# An antibody Fv against the helical face of a DUF3630 family protein

The surface that this antibody fragment covers on its target, a bacterial DUF3630 family protein, is built from helices and their adjoining loops. Aromatic and aliphatic side chains lie there among acidic and basic ones. All structures and binding effects described here are model predictions, and experiments might show something different.

Target sequence: MKPSNRLEIDTLDNEWRDKDSVMLHACFQILKDCVNKERLLDGYTDWESDEKHRNAKAEIEFLYHWWISYSKPAEADFDNYELENEMLVRLINVRWALWT

Starting Fv: VH: EVQLVQSGAEVKKPGASVKVSCKASGYTFTLYYIHWVRQAPGQGLEWIGGILPDPVFTVYRRKFQGRVTMTADTSTSTVYMELSSLRSEDTAVYYCARLRIYALFDVWGQGTLVTVSS VL: DVQVTQSPSSLSASVGDRVTITCRSSQSVSDSDGVNYFSWYLHKPGKAPQLLIYEASTRASGVPDRFSGSGSGTDFTLTISSLQPEDFATYYCMQYVDGVWTFGQGTKVEIK

Predicted structure:
């Protein structure tokens, strides 16, 4: 499979958005595509090879679970900006593992 | 071995509340949602909601919004589901289950029978 | 609201029979990248539900080869190729669409 480098963001419509929101959705779309389209967690990486890889697998699963639940229309009516930033930092810290 | 162990059966009157616990072991508690599913007598399975333990994030099915509260205690690796304003139709076996990738539930608790009767 | 219609609601079968159970969703469960958020569970009275199939067609660890799943989009099928005595149970499909997990009504498989 040779996916395009063009990113399609499933969780945003075609309306204009402020770029802090677009950045969040784009970054997590990259994670979702790695897991779903490129099968990161079912591919060639031996996630059990050492503690660093085991921890990375768990972190990727955590961030994926969070995003698929958080990015759908939610009934929450509070500001989640601090949580979003925490999750973005965690994604940055695991981005070394996002290759197939 | 991953396990989810639930609290024992409860008998409640209409209008009361019930709080069911689910203790997790064998995995990193804070990295996975735990969801709740119930089965009323003679009925199928019904999803209630779920909780990510830390940082805390909850999702509730609209039907239960306002009556259900889920909490987590990371020091004991335990989640709780509290259902208030109980009615007879809330009589069911309540299960906790661990969410995994691709939106599946891989490990389930043994179930907790909650009986609501006058 | 997303609906899941599971059929049949019950069936009687003998050991060795081929059994087919279907679920139809009112919305596609495939997201834009082709992943099916769709799974099958076995449930016996007094026991916890047990995952059989996830992502429509992948068997969970320890599930015998006689269980297979297929389908995509709105139509999904569980097949038991040769029914065994331990397979008499109720089977549920489950889907995830737009933040909601929805189970089918269940199919009770009984001994004939």

Residues are numbered sequentially along each chain, not by an antibody scheme. Binder residues carry the prefix VH or VL, and unprefixed residues belong to the target. Each variant is compared with the parent, the best design up to that point.

## CDR-H3 and the surface around Y64 and H65

VH A103M, in CDR-H3, is predicted to be beneficial. The alanine has no steady contact with the target, whereas methionine reaches the helical residues H65 and I68. Nearby, VH I101 gains a backbone hydrogen bond to E61, while VL Y96 loses its bond to the I68 backbone. The longer, flexible side chain probably fills space that a methyl group leaves empty. This variant becomes the parent.

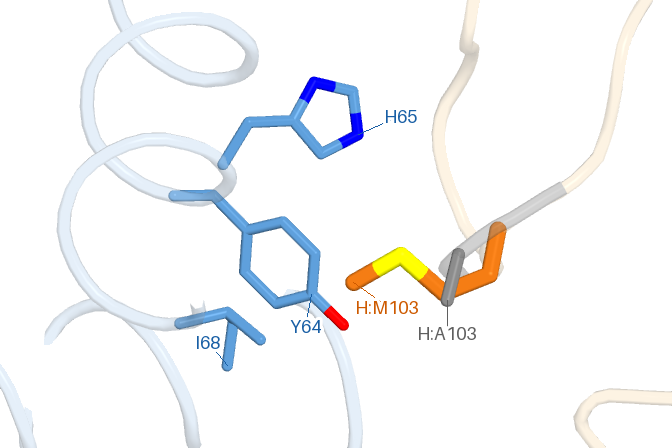
VH A103M beside Y64, H65 and I68, with the old side chain in gray, the new one in orange and target residues in blue. The close-ups each come from a single predicted structure, whose polar contacts are dashed; the description keeps to bonds found in a majority of the models.

Two positions earlier, VH I101T is predicted to be strongly deleterious. Isoleucine lies against V35, L41, E61 and Y64, a largely hydrophobic patch. The threonine variant cannot be placed reliably, so its contacts are unknown. Threonine keeps the branched shape but is smaller and carries a hydroxyl, which plausibly suits this patch poorly.

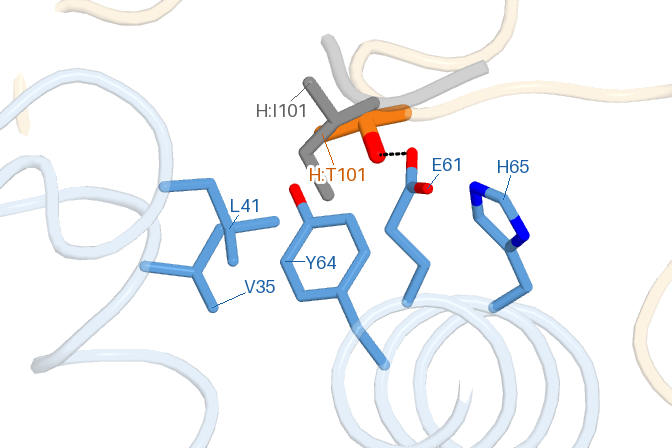
VH I101T among target V35, L41, E61, Y64 and H65.

The neighboring substitution VH Y102Q is predicted to be deleterious. In the parent, tyrosine rests against the loop residue D42 and hydrogen-bonds to it. Glutamine could also donate a hydrogen bond, yet no dependable binding geometry emerges, suggesting that a flexible amide cannot stand in for the rigid phenol.

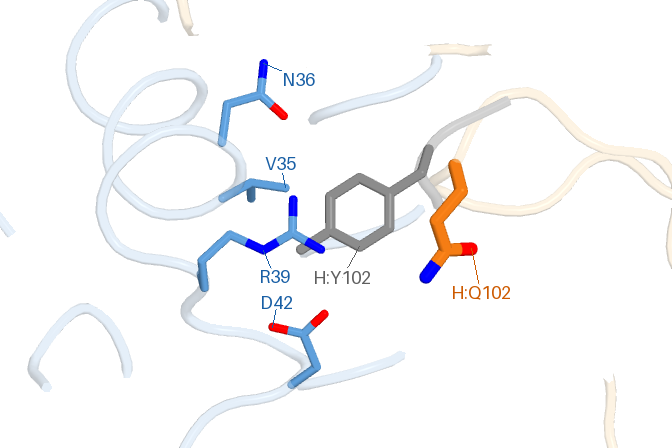
VH Y102Q with target V35, N36, R39 and D42.

For VH Y102N, the predicted effect is strongly deleterious, and the bound arrangement is again uncertain. Asparagine is one methylene shorter than glutamine and may fall further short of the distance that tyrosine spans to D42. The parent keeps its tyrosine.

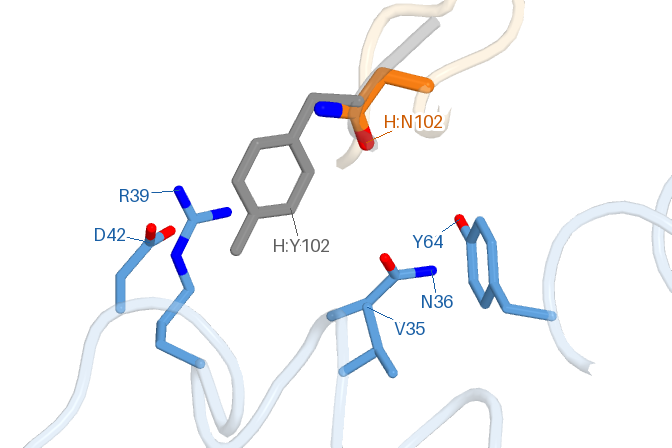
VH Y102N with target V35, N36, R39, D42 and Y64.

## CDR-H1 beside F62

VH L31Y is predicted to be neutral. Leucine and tyrosine both lie on the helical residues A58 and F62, and the added hydroxyl finds no hydrogen-bond partner on the target. Either large side chain seems able to cover this spot, and leucine stays.

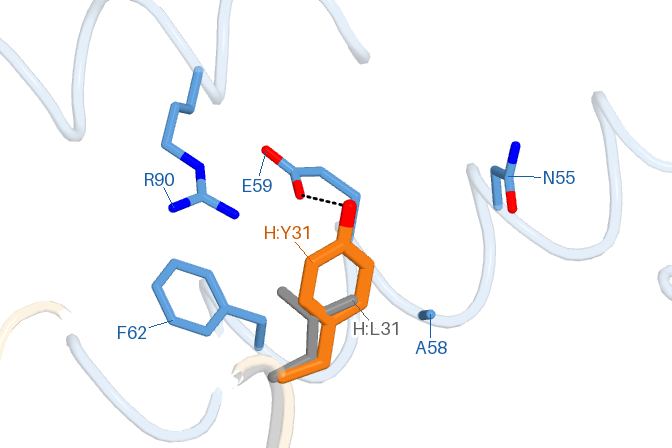
VH L31Y near target A58, E59 and F62.

## CDR-L1 over N36 and K37

In the light chain, VL V35S is predicted to be deleterious. Valine sits against N36, which serine only grazes. Several VH contacts appear, including VH Y102 with N36, but VL D33 loses its packing on N36, VL Y37 its hydrogen bond to Y64, and VH M103 its contact with H65. The valine, which is retained, may therefore help seat the surrounding loops.

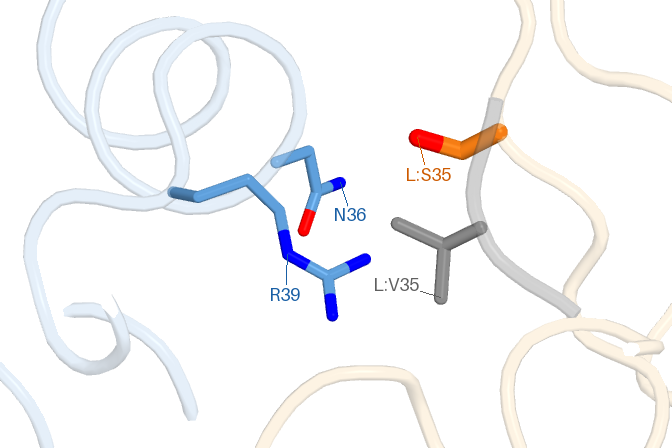
VL V35S beside target N36 and R39.

The prediction for VL D33G is neutral. Aspartate hydrogen-bonds to N36 and lies against N36 and K37, while glycine merely brushes these two and R39. VH M103 loses contact with H65, but VL S32 now meets K37, VL Y96 meets I68 and VH Y33 meets W66. These gains may offset the missing side chain. The parent is unchanged.

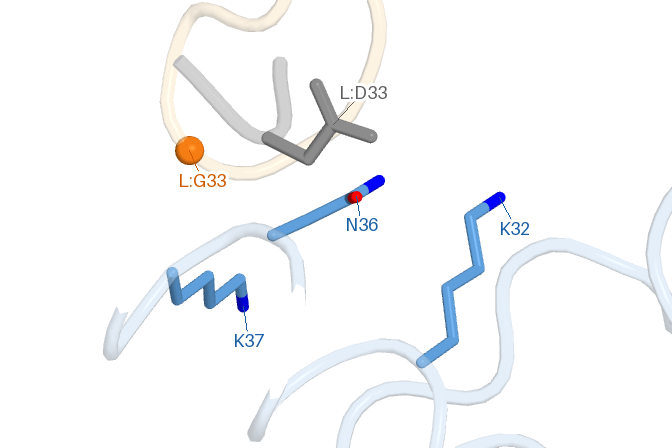
VL D33G with target K32, N36 and K37.

At the same position, VL D33L is predicted to be strongly deleterious. Leucine cannot reproduce the side-chain hydrogen bond to N36, and the variant has no well-defined bound position. Because glycine is tolerated, loss of that bond is an insufficient explanation. Nonpolar bulk in a polar site is the likelier problem.

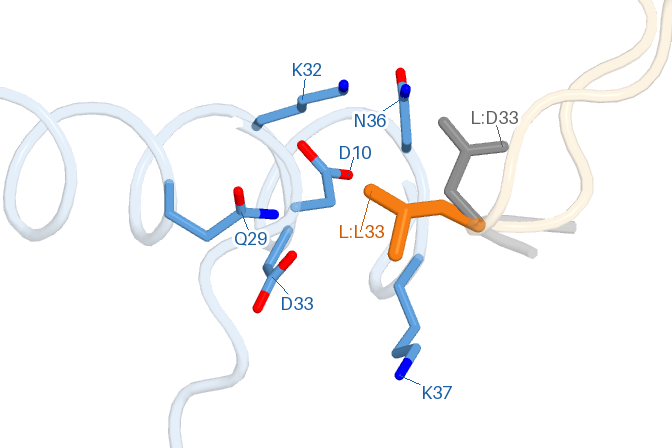
VL D33L with target D10, Q29, K32, D33, N36 and K37.

VL D33E is predicted to be deleterious. Glutamate keeps the contacts with N36 and K37, adds a hydrogen bond to Q29 and touches K32. Its carboxylate, however, lies close to the target's D10 and D33, and repulsion may outweigh the additions. Together, the substitutions here suggest a preference for a small residue, and aspartate remains.

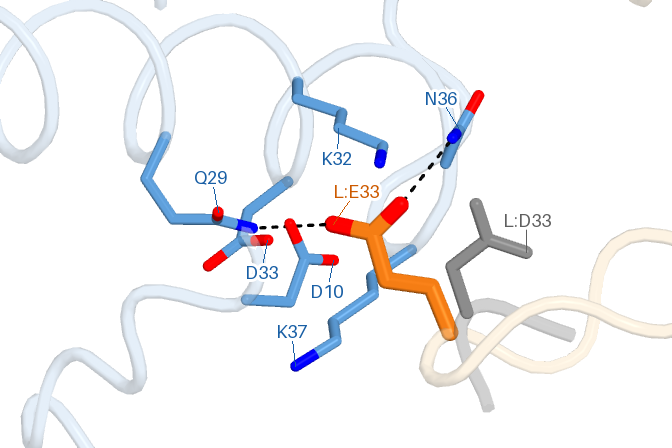
VL D33E with target D10, Q29, K32, D33, N36 and K37.

## CDR-H3 near E61

VH I101Q is predicted to be strongly deleterious. Isoleucine's fit against V35, L41, E61 and Y64 gives way to a complex too uncertain to interpret. Glutamine is longer than threonine and also fares badly, which points to polarity, more than reach alone, as their shared liability.

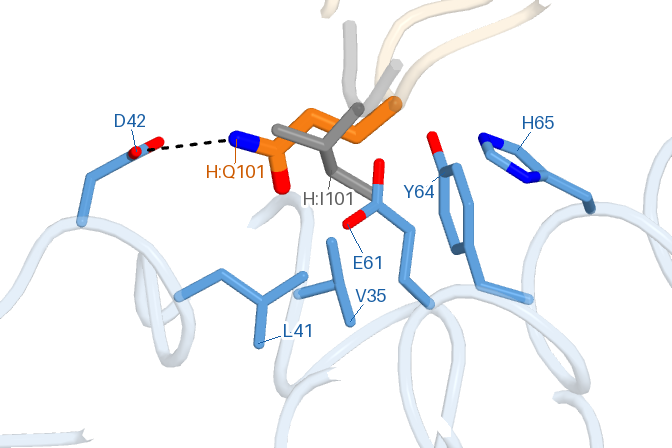
VH I101Q among target V35, L41, D42, E61 and Y64.

Next to it, VH R100Y is neutral in the prediction. Arginine forms a salt bridge with E61 and a backbone hydrogen bond to H65, but sits near the positive K57. Tyrosine still lies against E61 and hydrogen-bonds to it, as VH Y32 now does too, although the backbone bonds of VH positions 100 and 101 are lost. New bonds and relief from repulsion may balance those losses. Arginine is kept.

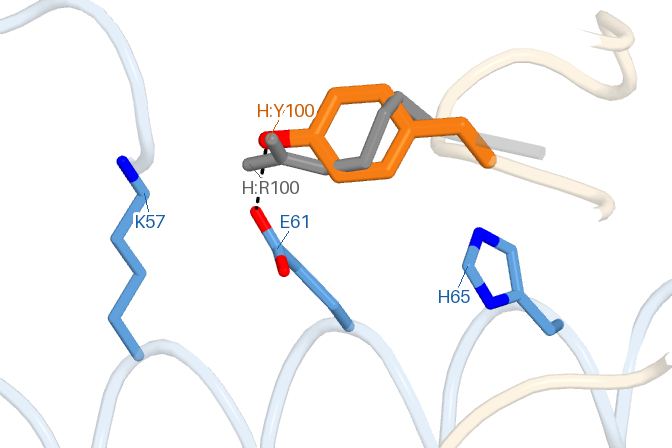
VH R100Y with target K57, E61 and H65.

## CDR-L1 and CDR-H1

VL S32G, in CDR-L1, is predicted to be neutral and is not carried forward. Neither the parent's serine nor the glycine holds a steady target contact. Elsewhere, VH F57 picks up F78 and VH Y102 picks up R39, without evident advantage.

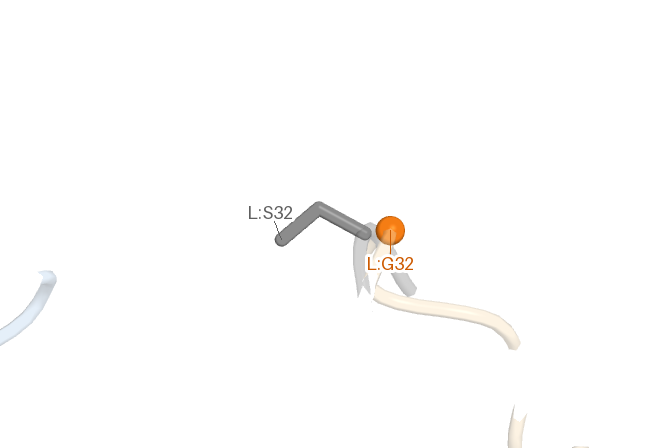
VL S32G, with no target residue close enough to be drawn.

In CDR-H1, VH Y33F is predicted to be beneficial. Tyrosine lies on H65 and hydrogen-bonds to S69, whereas phenylalanine simply packs against both. VH F57 gains contact with W66 and VL Y96 with I68, while VH L31 leaves A58. A hydroxyl at an interface must repay the cost of shedding water, and this one may not; its removal may also let neighboring rings settle. The variant becomes the parent, now VH Y33F/A103M.

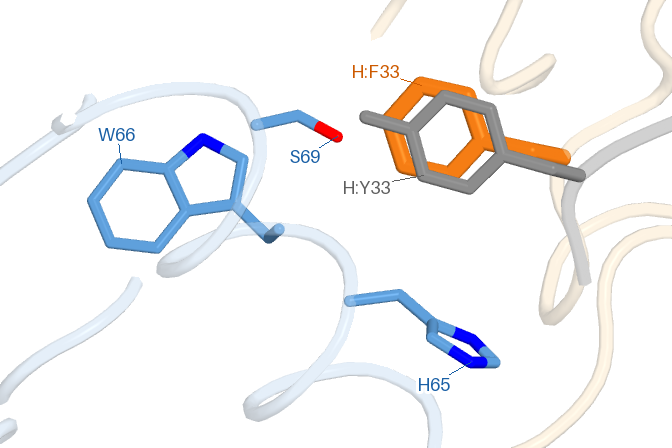
VH Y33F against target H65, W66 and S69.

## CDR-H3 beside L41 and D42

VH I101L is predicted to be beneficial. Leucine keeps isoleucine's contacts with L41, E61 and Y64 and the backbone hydrogen bond to E61, but gives up V35 and a backbone bond to H65. The contacts alone do not explain the gain. Possibly, moving the branch away from the backbone eases the fit while preserving the hydrophobicity that threonine and glutamine lack. This substitution joins the parent.

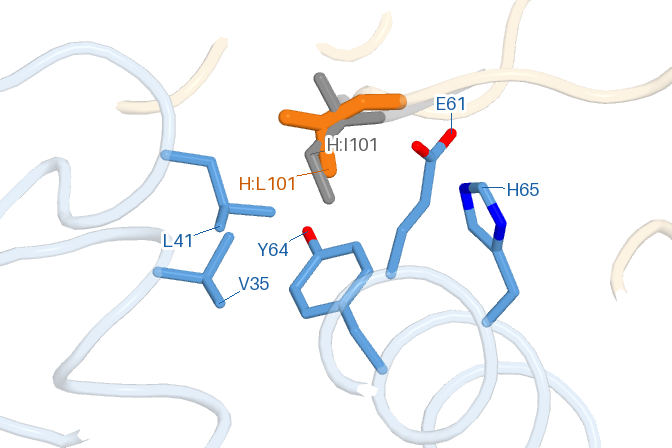
VH I101L among target V35, L41, E61, Y64 and H65.

On this background, VH Y102D is predicted to be strongly deleterious. Tyrosine here lies along R39 and hydrogen-bonds to both D42 and the backbone of V35. No trustworthy placement is found with aspartate, which removes the ring and could bring a negative charge near D42. As with the two amides, the likely loss is tyrosine's combination of reach, flat surface and hydroxyl.

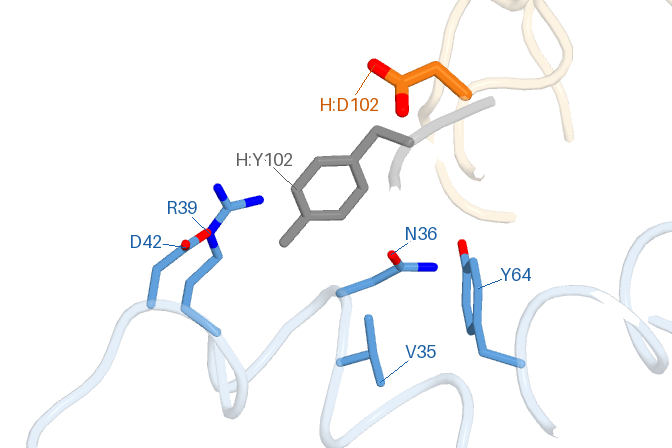
VH Y102D with target V35, N36, R39, D42 and Y64.

## From CDR-L1 to CDR-L3

The predicted effect of VL S30L, in CDR-L1, is neutral. Neither side chain engages the target steadily, so the added hydrophobic surface apparently has nothing to cover. The one new contact is elsewhere, between the framework residue VH R62 and E75. Serine stays.

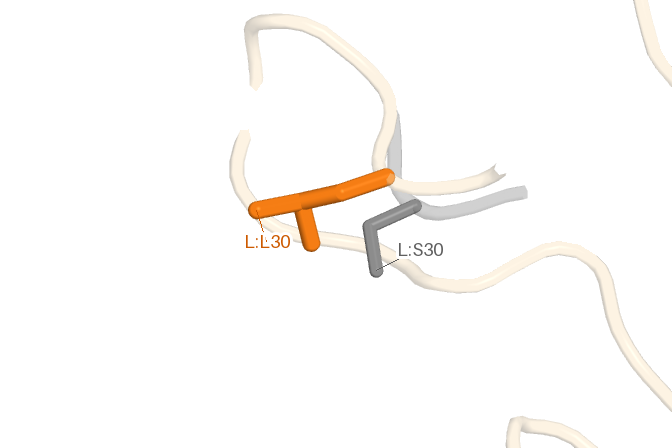
VL S30L, with no target residue near enough to be shown.

In CDR-L3, VL Y96N is predicted to be neutral. Tyrosine leans on I68, while asparagine has no lasting target partner. VH F57 gains contact with L83, and backbone hydrogen bonds appear from VH R62 to E75 and from VL V97 to K72, perhaps in compensation. The substitution is not adopted.

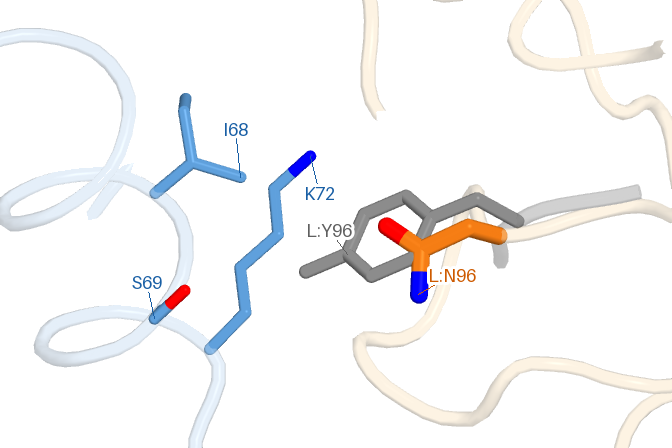
VL Y96N near target I68, S69 and K72.

Further along that loop, VL G99V is predicted to be strongly deleterious. Glycine only skims K72 and P73; valine presses on I68 and S69, and VL D98 gains a salt bridge with K72. Meanwhile, VH F33 loses W66 and VH Y102 loses its bond to the V35 backbone. The added bulk may shift the Fv on the helix, or strain a loop shape that needs glycine. The parent stands.

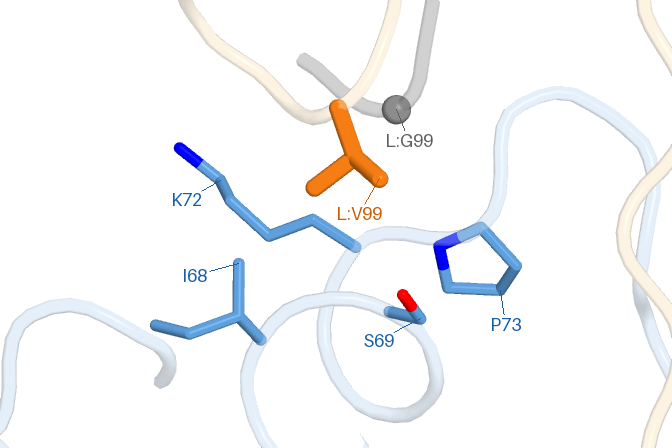
VL G99V with target I68, S69, K72 and P73.

## The interface as a whole

The best design of the series is VH Y33F/I101L/A103M with an unchanged VL. It is predicted to be far better than the starting Fv, and its interface is modelled with confidence.

Final Fv: VH: EVQLVQSGAEVKKPGASVKVSCKASGYTFTLYFIHWVRQAPGQGLEWIGGILPDPVFTVYRRKFQGRVTMTADTSTSTVYMELSSLRSEDTAVYYCARLRLYMLFDVWGQGTLVTVSS VL: DVQVTQSPSSLSASVGDRVTITCRSSQSVSDSDGVNYFSWYLHKPGKAPQLLIYEASTRASGVPDRFSGSGSGTDFTLTISSLQPEDFATYYCMQYVDGVWTFGQGTKVEIK

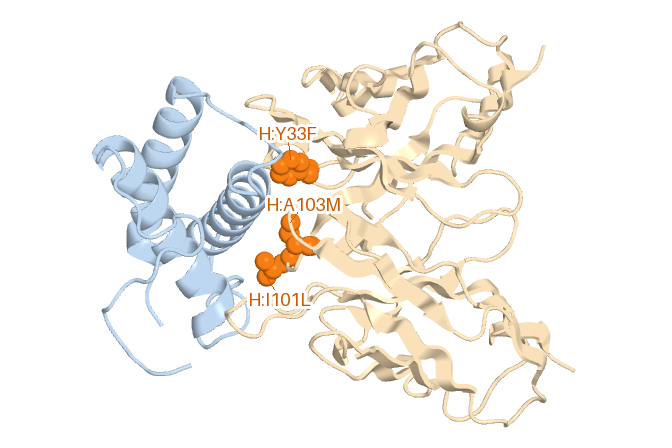
The whole final complex, with the target in pale blue, the binder in pale orange and side chains that differ from the start as orange spheres.

The predictions favor nonpolar packing along the target helix that bears E61, Y64, H65, I68 and S69. This means leucine at VH 101, where isoleucine does less well and the polar replacements far worse, methionine at VH 103 to reach I68, and phenylalanine over tyrosine at VH 33. At VH 102, tyrosine links V35, R39 and D42 and is preferred to every smaller polar residue tried. CDR-H2 packing around W66, the hydrogen bonds of VL Y37 and the salt bridge from VL E55 to R39 also belong to the modelled interface, though no variant tests them directly.

In the light chain, the predictions favor valine at VL 35 against N36, a small residue such as aspartate or glycine at VL 33, and glycine at VL 99. VH 31 and 100 and VL 30, 32 and 96 each tolerate the one alternative tried. The changes to avoid, by these predictions, are polarity at VH 101, loss of the phenol at VH 102, and added bulk at VL 33 or VL 99, even where that bulk brings new contacts.